# Recognition of a Charged Helical Surface by an Antibody Fv

The surface covered by this antibody Fv was largely helical, with lysine and arginine side chains set beside a glutamate and several hydrophobic residues. It belonged to a DUF465 domain-containing protein from Paenisporosarcina.

Target sequence: MSFFSKIFEAKNRRKTDRSIEQYNTKHGRLMSQVSEYEMIEKIDPTAEALILKRQLMKEKIILIERERNQLIQQLQTYIAKHKPASNSRYHVMLNKLNK

Starting binder: VH: QVQLTESGPGLVAPSQSLSITCTVSGFSLRDRAVHWVRQPPGKGLEWLVVIELDGNAYYNSALKSRLSISKDNSKSQVFLKMNSLQTDDTAMYYCARSWTMDYWGQGTTLTVSS VL: DIELTQSPATLSVTPGDSVSLSCRASQSVDDDLHWYQQKSHESPRLLIKYASIRASGIPSRFSGSGSGTDFTLSINSVETEDFGMYFCQQDEYVPYTFGGGTKLEIK

This is the structural model for those sequences.
Amino acid sequence: MSFFSKIFEAKNRRKTDRSIEQYNTKHGRLMSQVSEYEMIEKIDPTAEALILKRQLMKEKIILIERERNQLIQQLQTYIAKHKPASNSRYHVMLNKLNK
Amino acid sequence: QVQLTESGPGLVAPSQSLSITCTVSGFSLRDRAVHWVRQPPGKGLEWLVVIELDGNAYYNSALKSRLSISKDNSKSQVFLKMNSLQTDDTAMYYCARSWTMDYWGQGTTLTVSS
Amino acid sequence: DIELTQSPATLSVTPGDSVSLSCRASQSVDDDLHWYQQKSHESPRLLIKYASIRASGIPSRFSGSGSGTDFTLSINSVETEDFGMYFCQQDEYVPYTFGGGTKLEIK
Repeated sequence: MSFFSKIFEAKNRRKTDRSIEQYNTKHGRLMSQVSEYEMIEKIDPTAEALILKRQLMKEKIILIERERNQLIQQLQTYIAKHKPASNSRYHVMLNKLNK
Repeated sequence: QVQLTESGPGLVAPSQSLSITCTVSGFSLRDRAVHWVRQPPGKGLEWLVVIELDGNAYYNSALKSRLSISKDNSKSQVFLKMNSLQTDDTAMYYCARSWTMDYWGQGTTLTVSS
Repeated sequence: DIELTQSPATLSVTPGDSVSLSCRASQSVDDDLHWYQQKSHESPRLLIKYASIRASGIPSRFSGSGSGTDFTLSINSVETEDFGMYFCQQDEYVPYTFGGGTKLEIK
């Protein structure tokens, strides 16, 4: 699932802000759930479906972090080329992604 | 035994603020996320907000300007505040544990009426 | 926002019948689709998580299937305690959303 498409089109400002919220929420959820499932597996090691789901969540974390890193690189390139004001939406987006 | 219990004011006038508390037992708020979900009478469910174990919160964007969530891990309590109440905020308010909402409280009714 | 469309709105059956409830998402939610039962005057109860994984304590007559946009909750041989409302819910995209529900009622 791609979180970040067409971010530099002016008409997509609200969609891009929503996409950052979606990424941060999904990333936080996955990290939290991996921790929760590790605790559950200690208590009930026969929970094989949860073990597999935790592994799939770890793989999903890797994929969405790659997408975030690509977006960070695109934002940094854009800022270096166009040198927008320091309070620009692009600087705000970069700060939200670098949490 | 995992339990969640909501408590709130019951009846509130329009334009006032709601404060409701979810008190949990049988697990630690350091280990589990907690959601708030509401249900208007005879209608479906609407997700409001989640607070995760590190205290970060993610809000329903339609309500974000009016909502805030916090928690006190040592008291096992999660707090929901909603400002500028309207009559269509009348609903049953539930808290639910974990990202998959595996345990729900009994709910607390809020009526917003003049 | 992701719209979840549940069909049918009402399903009238006799105990012992097997039924399928549909939930369709307005865009792919992968397997981040969960099913809840809500009986009259009760809180929702998690039945199925991640499209197909039964929650703890849920009888084996309940099963879920699907991924992407089309999901199904199946109840094999409906029992009298199964009547009530059934909601699907997605948590792939914020805001998390619920379907409008399917009412399972006695014929």

All structures and binding effects described here were computed, and none was measured. Binder residues carry the prefix VH or VL, target residues carry none, and numbering is sequential along each chain.

In the starting model, acidic VL residues paired with K26, R29, K53 and K60, while VH gathered around E36 and laid VH W99 against R29, S32 and Q33. This design served as the first running best, and each mutant was built on the running best of its time.

## 1. VL D91S + VL Y93S

In CDR-L3, VL D91 held R29 through a salt bridge and a backbone hydrogen bond, and VL Y93 rested against M1 and Q22. Computed against the running best, the pair was strongly negative for binding and was dropped. The mutant could not be placed reliably on the target. Losing the charge, the ring or both may have been responsible.

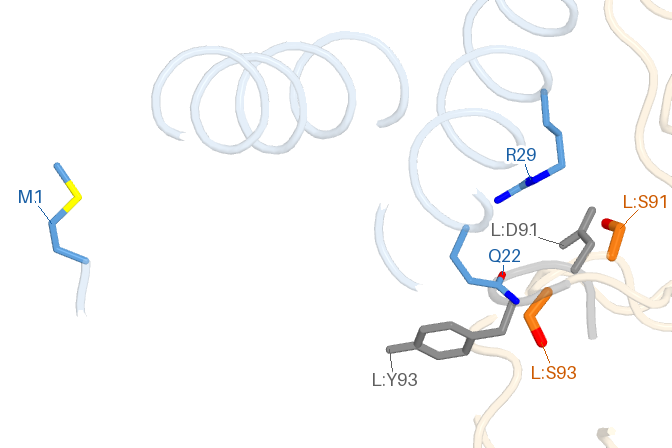
VL D91S + VL Y93S near M1, Q22 and R29, with old side chains in gray, new ones in orange and target residues in blue. Each close-up shows one of several predicted models, with close polar atoms joined by dashes; some don't hold up in repeat predictions, and the text doesn't count them.

## 2. VH D31I + VL D91S

VH D31, in CDR-H1, only grazed E36, whereas VL D91 paired with R29. This mutant was predicted to bind more weakly than the running best and was set aside. Its binding geometry was again uncertain. Suspicion fell on the shared VL D91S, which removed an acid from a basic patch, although that edit was not tested alone.

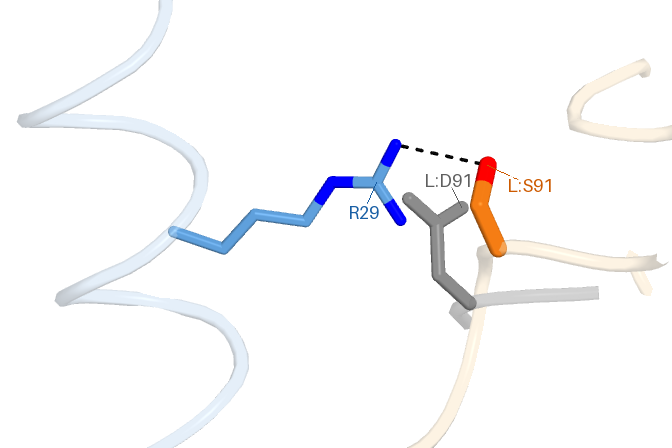
VL D91S beside target R29.

## 3. VH D31I + VL Y96E

Both old residues were marginal contacts, VH D31 with E36 and VL Y96, in CDR-L3, with T25. With these edits, the binder ranked above the running best in predicted binding, and both were carried forward.

VH I31 packed against M39, and VL E96 formed a salt bridge with R29. VH E52 also reached R29, while approaching the like-charged E36, and VH L53 met E36. VH W99 lost S32, and VL D32 lost K26. Matching a hydrocarbon to methionine and an acid to arginine plausibly outweighed those costs.

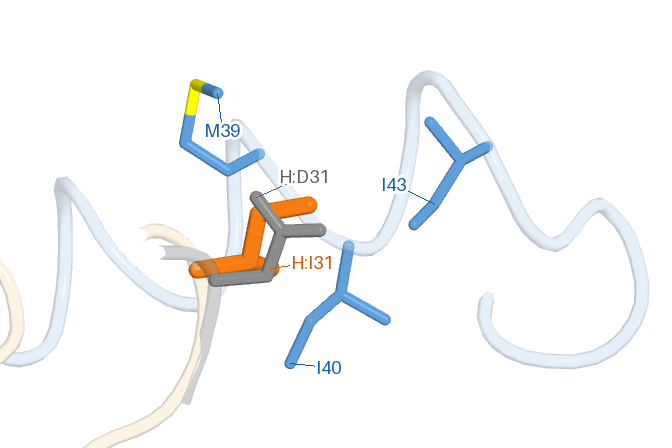
VH D31I near M39, I40 and I43, with the old binder laid onto the new pose.

## 4. VH E52R + VL Y50I

VH E52, in CDR-H2, paired with R29, touched S32 and lay near E36; VL Y50, in CDR-L2, leaned on K53. Predicted binding went down sharply, and the edits were discarded. No dependable pose emerged. The new arginine may have repelled R29, and isoleucine may have been a poor substitute for a flat ring against lysine.

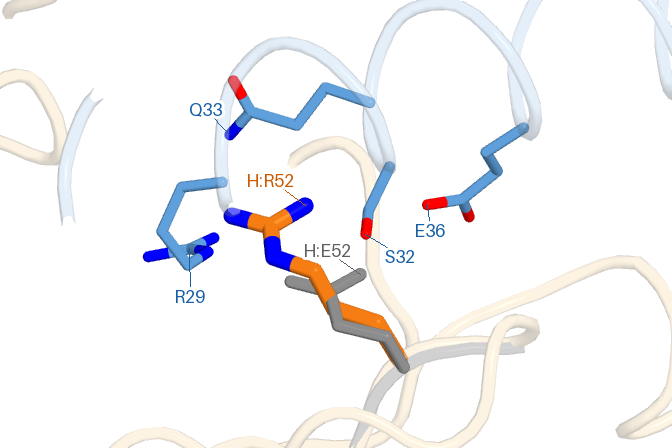
VH E52R among R29, S32, Q33 and E36, with the mutant laid onto the earlier design's pose.

## 5. VH I31Y + VH A33S

Within CDR-H1, VH I31 lay against M39 and VH A33 brushed E36. The computed effect was negative for binding, so the running best stood. Tyrosine still met M39, and serine still only skimmed E36, leaving the decline unexplained by the contacts.

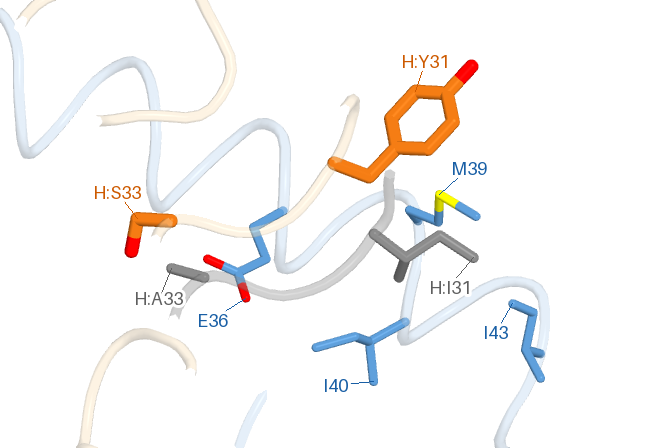
VH I31Y + VH A33S with E36, M39, I40 and I43.

## 6. VH S98I + VL D32A

VH S98, in CDR-H3, hydrogen-bonded to E36, and VL D32, in CDR-L1, bridged K53 and K60. The mutant and the running best were predicted to bind about equally, and the edits were not kept. Neither new residue held a steady contact, but VH T100 gained packing against L50. Either that compensated, or the lost polar bonds were worth little, as often happens when water competes for them.

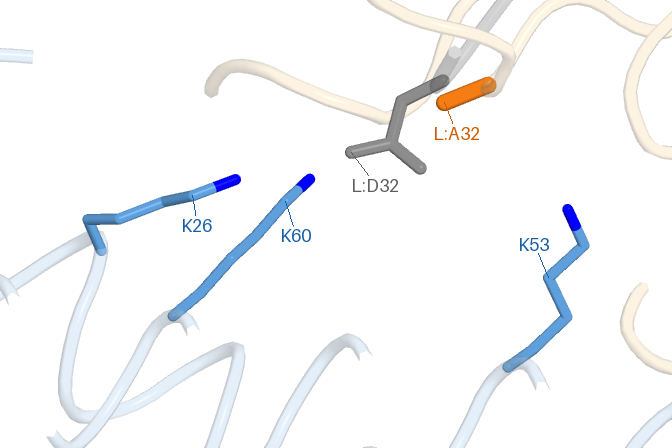
VL D32A near K26, K53 and K60.

## 7. VH E52Q + VL K49W

VH E52 sat against S32, between its partner R29 and the like-charged E36, while the framework residue VL K49 hardly reached L50. With this pair, the binder was expected to rank below the running best, which stayed in place.

VH Q52 packed against R29 and S32 and hydrogen-bonded to the latter. VL W49 met L50 and VH L53 met S35, but VL D32 lost its bridge to K53. The added packing apparently did not repay the costs, which could not be assigned to either edit.

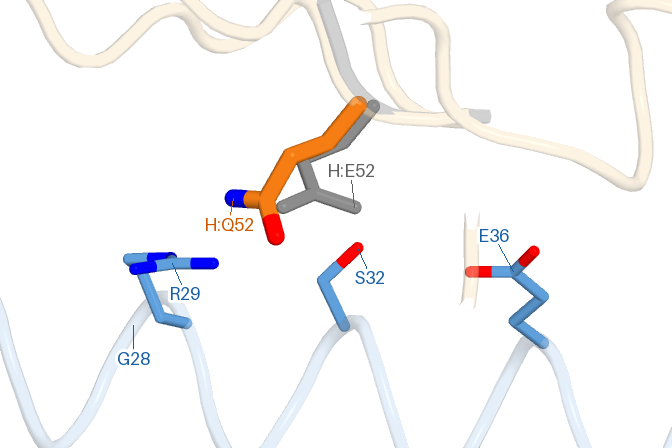
VH E52Q with G28, R29, S32 and E36.

## 8. VL Y50D + VL E92I

VL Y50 packed against K53. VL E92, in CDR-L3, touched M1, bridged K26 and K60, and made a backbone hydrogen bond to K26. Modelled binding fell steeply, and neither edit was retained. Without a trustworthy pose, the cause could only be inferred: an aromatic contact was removed, and a hydrocarbon replaced an acid between two lysines.

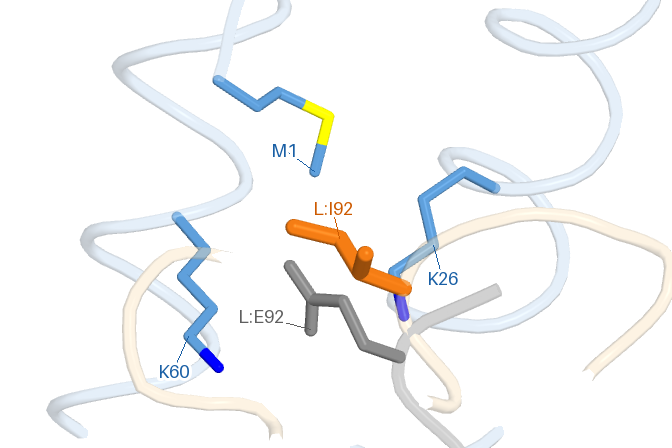
VL E92I near M1, K26 and K60.

## 9. VH E52Q + VL D31N

Both edits turned acids into amides: VH E52 had paired with R29 near E36, and VL D31, in CDR-L1, with K53. Computed against the running best, the pair was positive for binding and was adopted.

VH Q52 hydrogen-bonded to S32, and VL N31 to K53. VL D91 gained a backbone hydrogen bond to R29, while VL D32 lost K60. Neutral hydrogen bonds seemed sufficient here, perhaps because amides shed water more cheaply than acids. Since mutant 7 shared VH E52Q, the difference between the two lay in their VL edits.

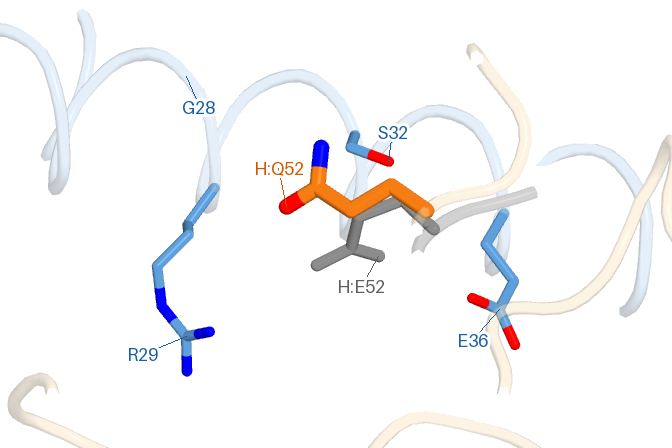
VH E52Q beside G28, R29, S32 and E36.

## 10. VH Q52E + VL D91S

VH Q52 was hydrogen-bonded to S32, and VL D91 had its backbone bond to R29. The mutant was predicted to bind less tightly than the running best and was dropped. VH E52 kept S32 and regained its R29 bridge, but VL S91 only grazed K26 and R29. VL E96 added packing with R29, and VL K49 left L50. A third setback involving VL D91S suggested that the aspartate helped seat CDR-L3.

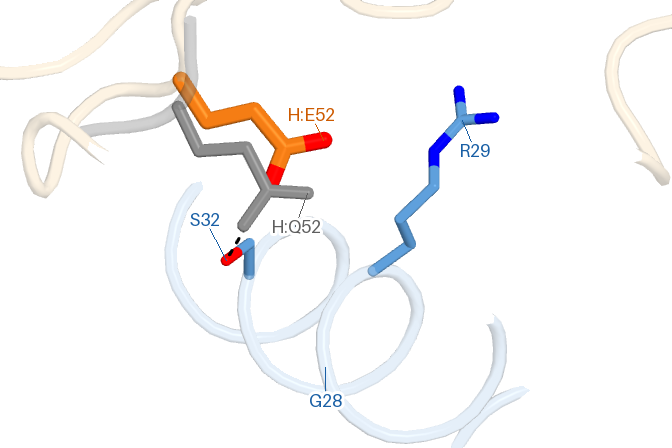
VH Q52E with G28, R29 and S32.

## 11. VH T100V + VL E92D

VH T100, in CDR-H3, lightly touched Y37, and VL E92 engaged K26 and K60. With these conservative edits, the binder ranked below the running best in predicted binding and was not pursued.

VL D92 kept both lysines, while VH V100 had no lasting contact. VH W99 exchanged R29 for Y37, and S32 lost its hydrogen bond with VH Q52 and its packing with VH L53. Either edit may have nudged the interface enough to loosen these VH contacts.

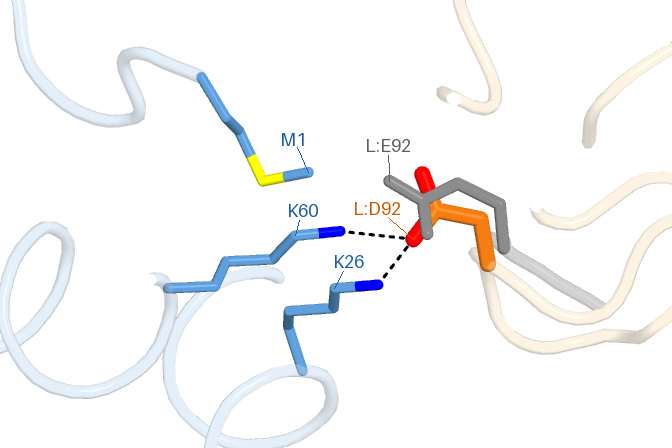
VL E92D near M1, K26 and K60.

## 12. VH I31H + VL E92Q

VH I31 rested on M39, and VL E92 held its two lysines. Expected binding went far down, leaving the running best unchanged. No convincing complex was obtained. Glutamine cannot form salt bridges and histidine is more polar than isoleucine, so both contacts may have suffered.

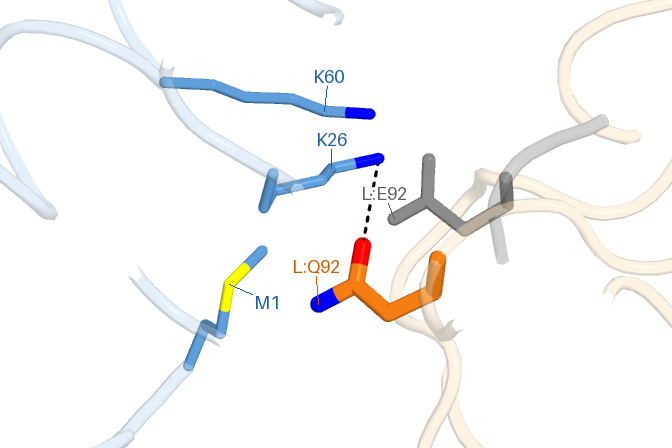
VL E92Q with M1, K26 and K60.

## 13. VL K49R + VL Y50R

VL K49 packed against L50, while VL Y50 contacted Y37, L50 and K53 and hydrogen-bonded to Y37. Relative to the running best, the computed result was negative for binding, and the edits were rejected.

VL R49 found no stable partner, and VL R50 lay against the like-charged K53. The pose shifted: VH I31 reached I43, VH D54 replaced VH Q52 in bonding to S32, and VH Y58 moved from T25 to the G28 backbone. Repulsion and lost aromatic packing were plausible causes.

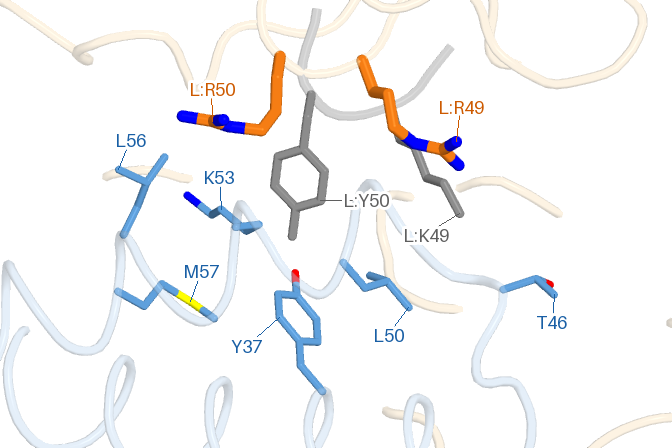
VL K49R + VL Y50R among Y37, T46, L50, K53, L56 and M57.

## 14. VH R32A + VH L53I

VH R32, in CDR-H1, lay against I40, and VH L53, in CDR-H2, covered S32, E36 and M39. The mutant was predicted to bind far more weakly than the running best and was abandoned. Its placement was unresolved. Truncating the arginine and moving the leucine's branch point may have spoiled the fit along this helix.

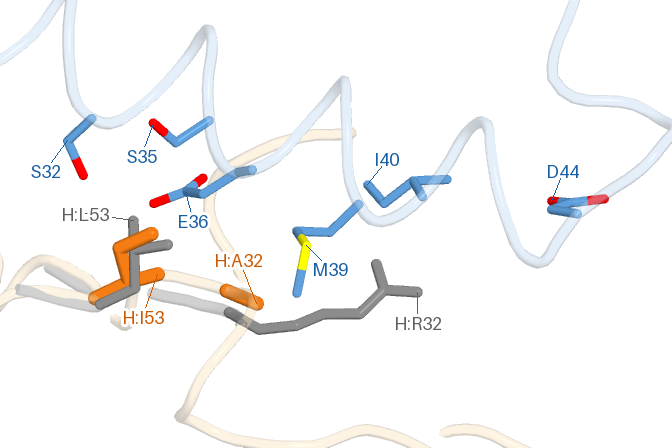
VH R32A + VH L53I with S32, S35, E36, M39, I40 and D44.

## 15. VH Q52E + VH D54K

In CDR-H2, VH Q52 packed against and hydrogen-bonded to S32, while VH D54 had no persistent target contact. With these edits, the binder was predicted to rank above the running best, and both were kept.

VH E52 preserved the S32 contacts, and VH K54 found no steady partner. VH W99 gained packing and a hydrogen bond at S32, plus a backbone hydrogen bond to E36, while VH L53 and VH S98 lost their E36 contacts. The edited residues' own contacts did not explain the gain, though altered loop charge may have acted indirectly.

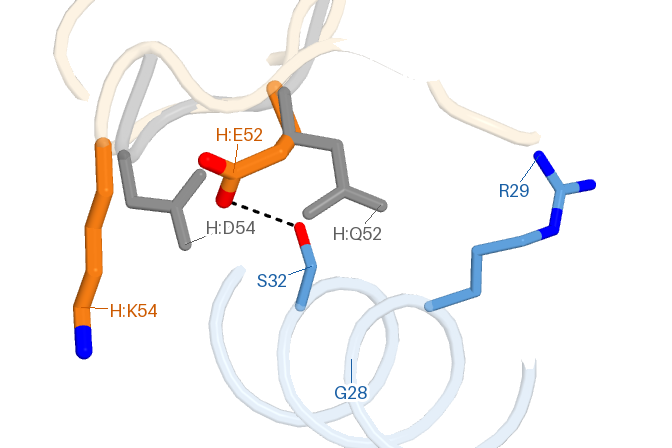
VH Q52E + VH D54K near G28, R29 and S32.

## What the predictions favored

Mutant 15 was the overall best, far ahead of the start in predicted binding. It carried VH D31I + VH D54K + VL D31N + VL Y96E, with VH position 52 back at its original glutamate.

Final binder: VH: QVQLTESGPGLVAPSQSLSITCTVSGFSLRIRAVHWVRQPPGKGLEWLVVIELKGNAYYNSALKSRLSISKDNSKSQVFLKMNSLQTDDTAMYYCARSWTMDYWGQGTTLTVSS VL: DIELTQSPATLSVTPGDSVSLSCRASQSVDNDLHWYQQKSHESPRLLIKYASIRASGIPSRFSGSGSGTDFTLSINSVETEDFGMYFCQQDEYVPETFGGGTKLEIK

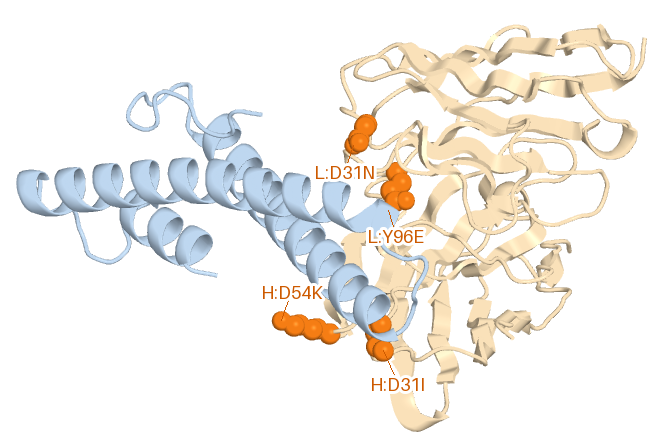
The final complex, with the target in pale blue, the binder in pale orange and side chains differing from the start as orange spheres.

The predictions favored an acidic CDR-L3, with VL D91 and VL E96 at R29 and VL E92 between K26 and K60. They also favored well-fitted packing: VH I31 and VH L53 against M39, the long VH R32 against I40, and aromatic VL Y50 among Y37, L50, K53 and M57. VH W99, though never edited, made broad contact from R29 to Y37.

Not every salt bridge appeared necessary. An amide served at VL position 31, VH position 52 accepted glutamate or glutamine, and a mutant lacking VL D32 held level.

The models disfavored arginine facing R29 or K53, serine at VL position 91, shortening or neutralizing VL E92, replacing VL Y50, and reshaping the packing around M39 and I40. Because every edit came with a partner, these preferences at single positions remained inferences.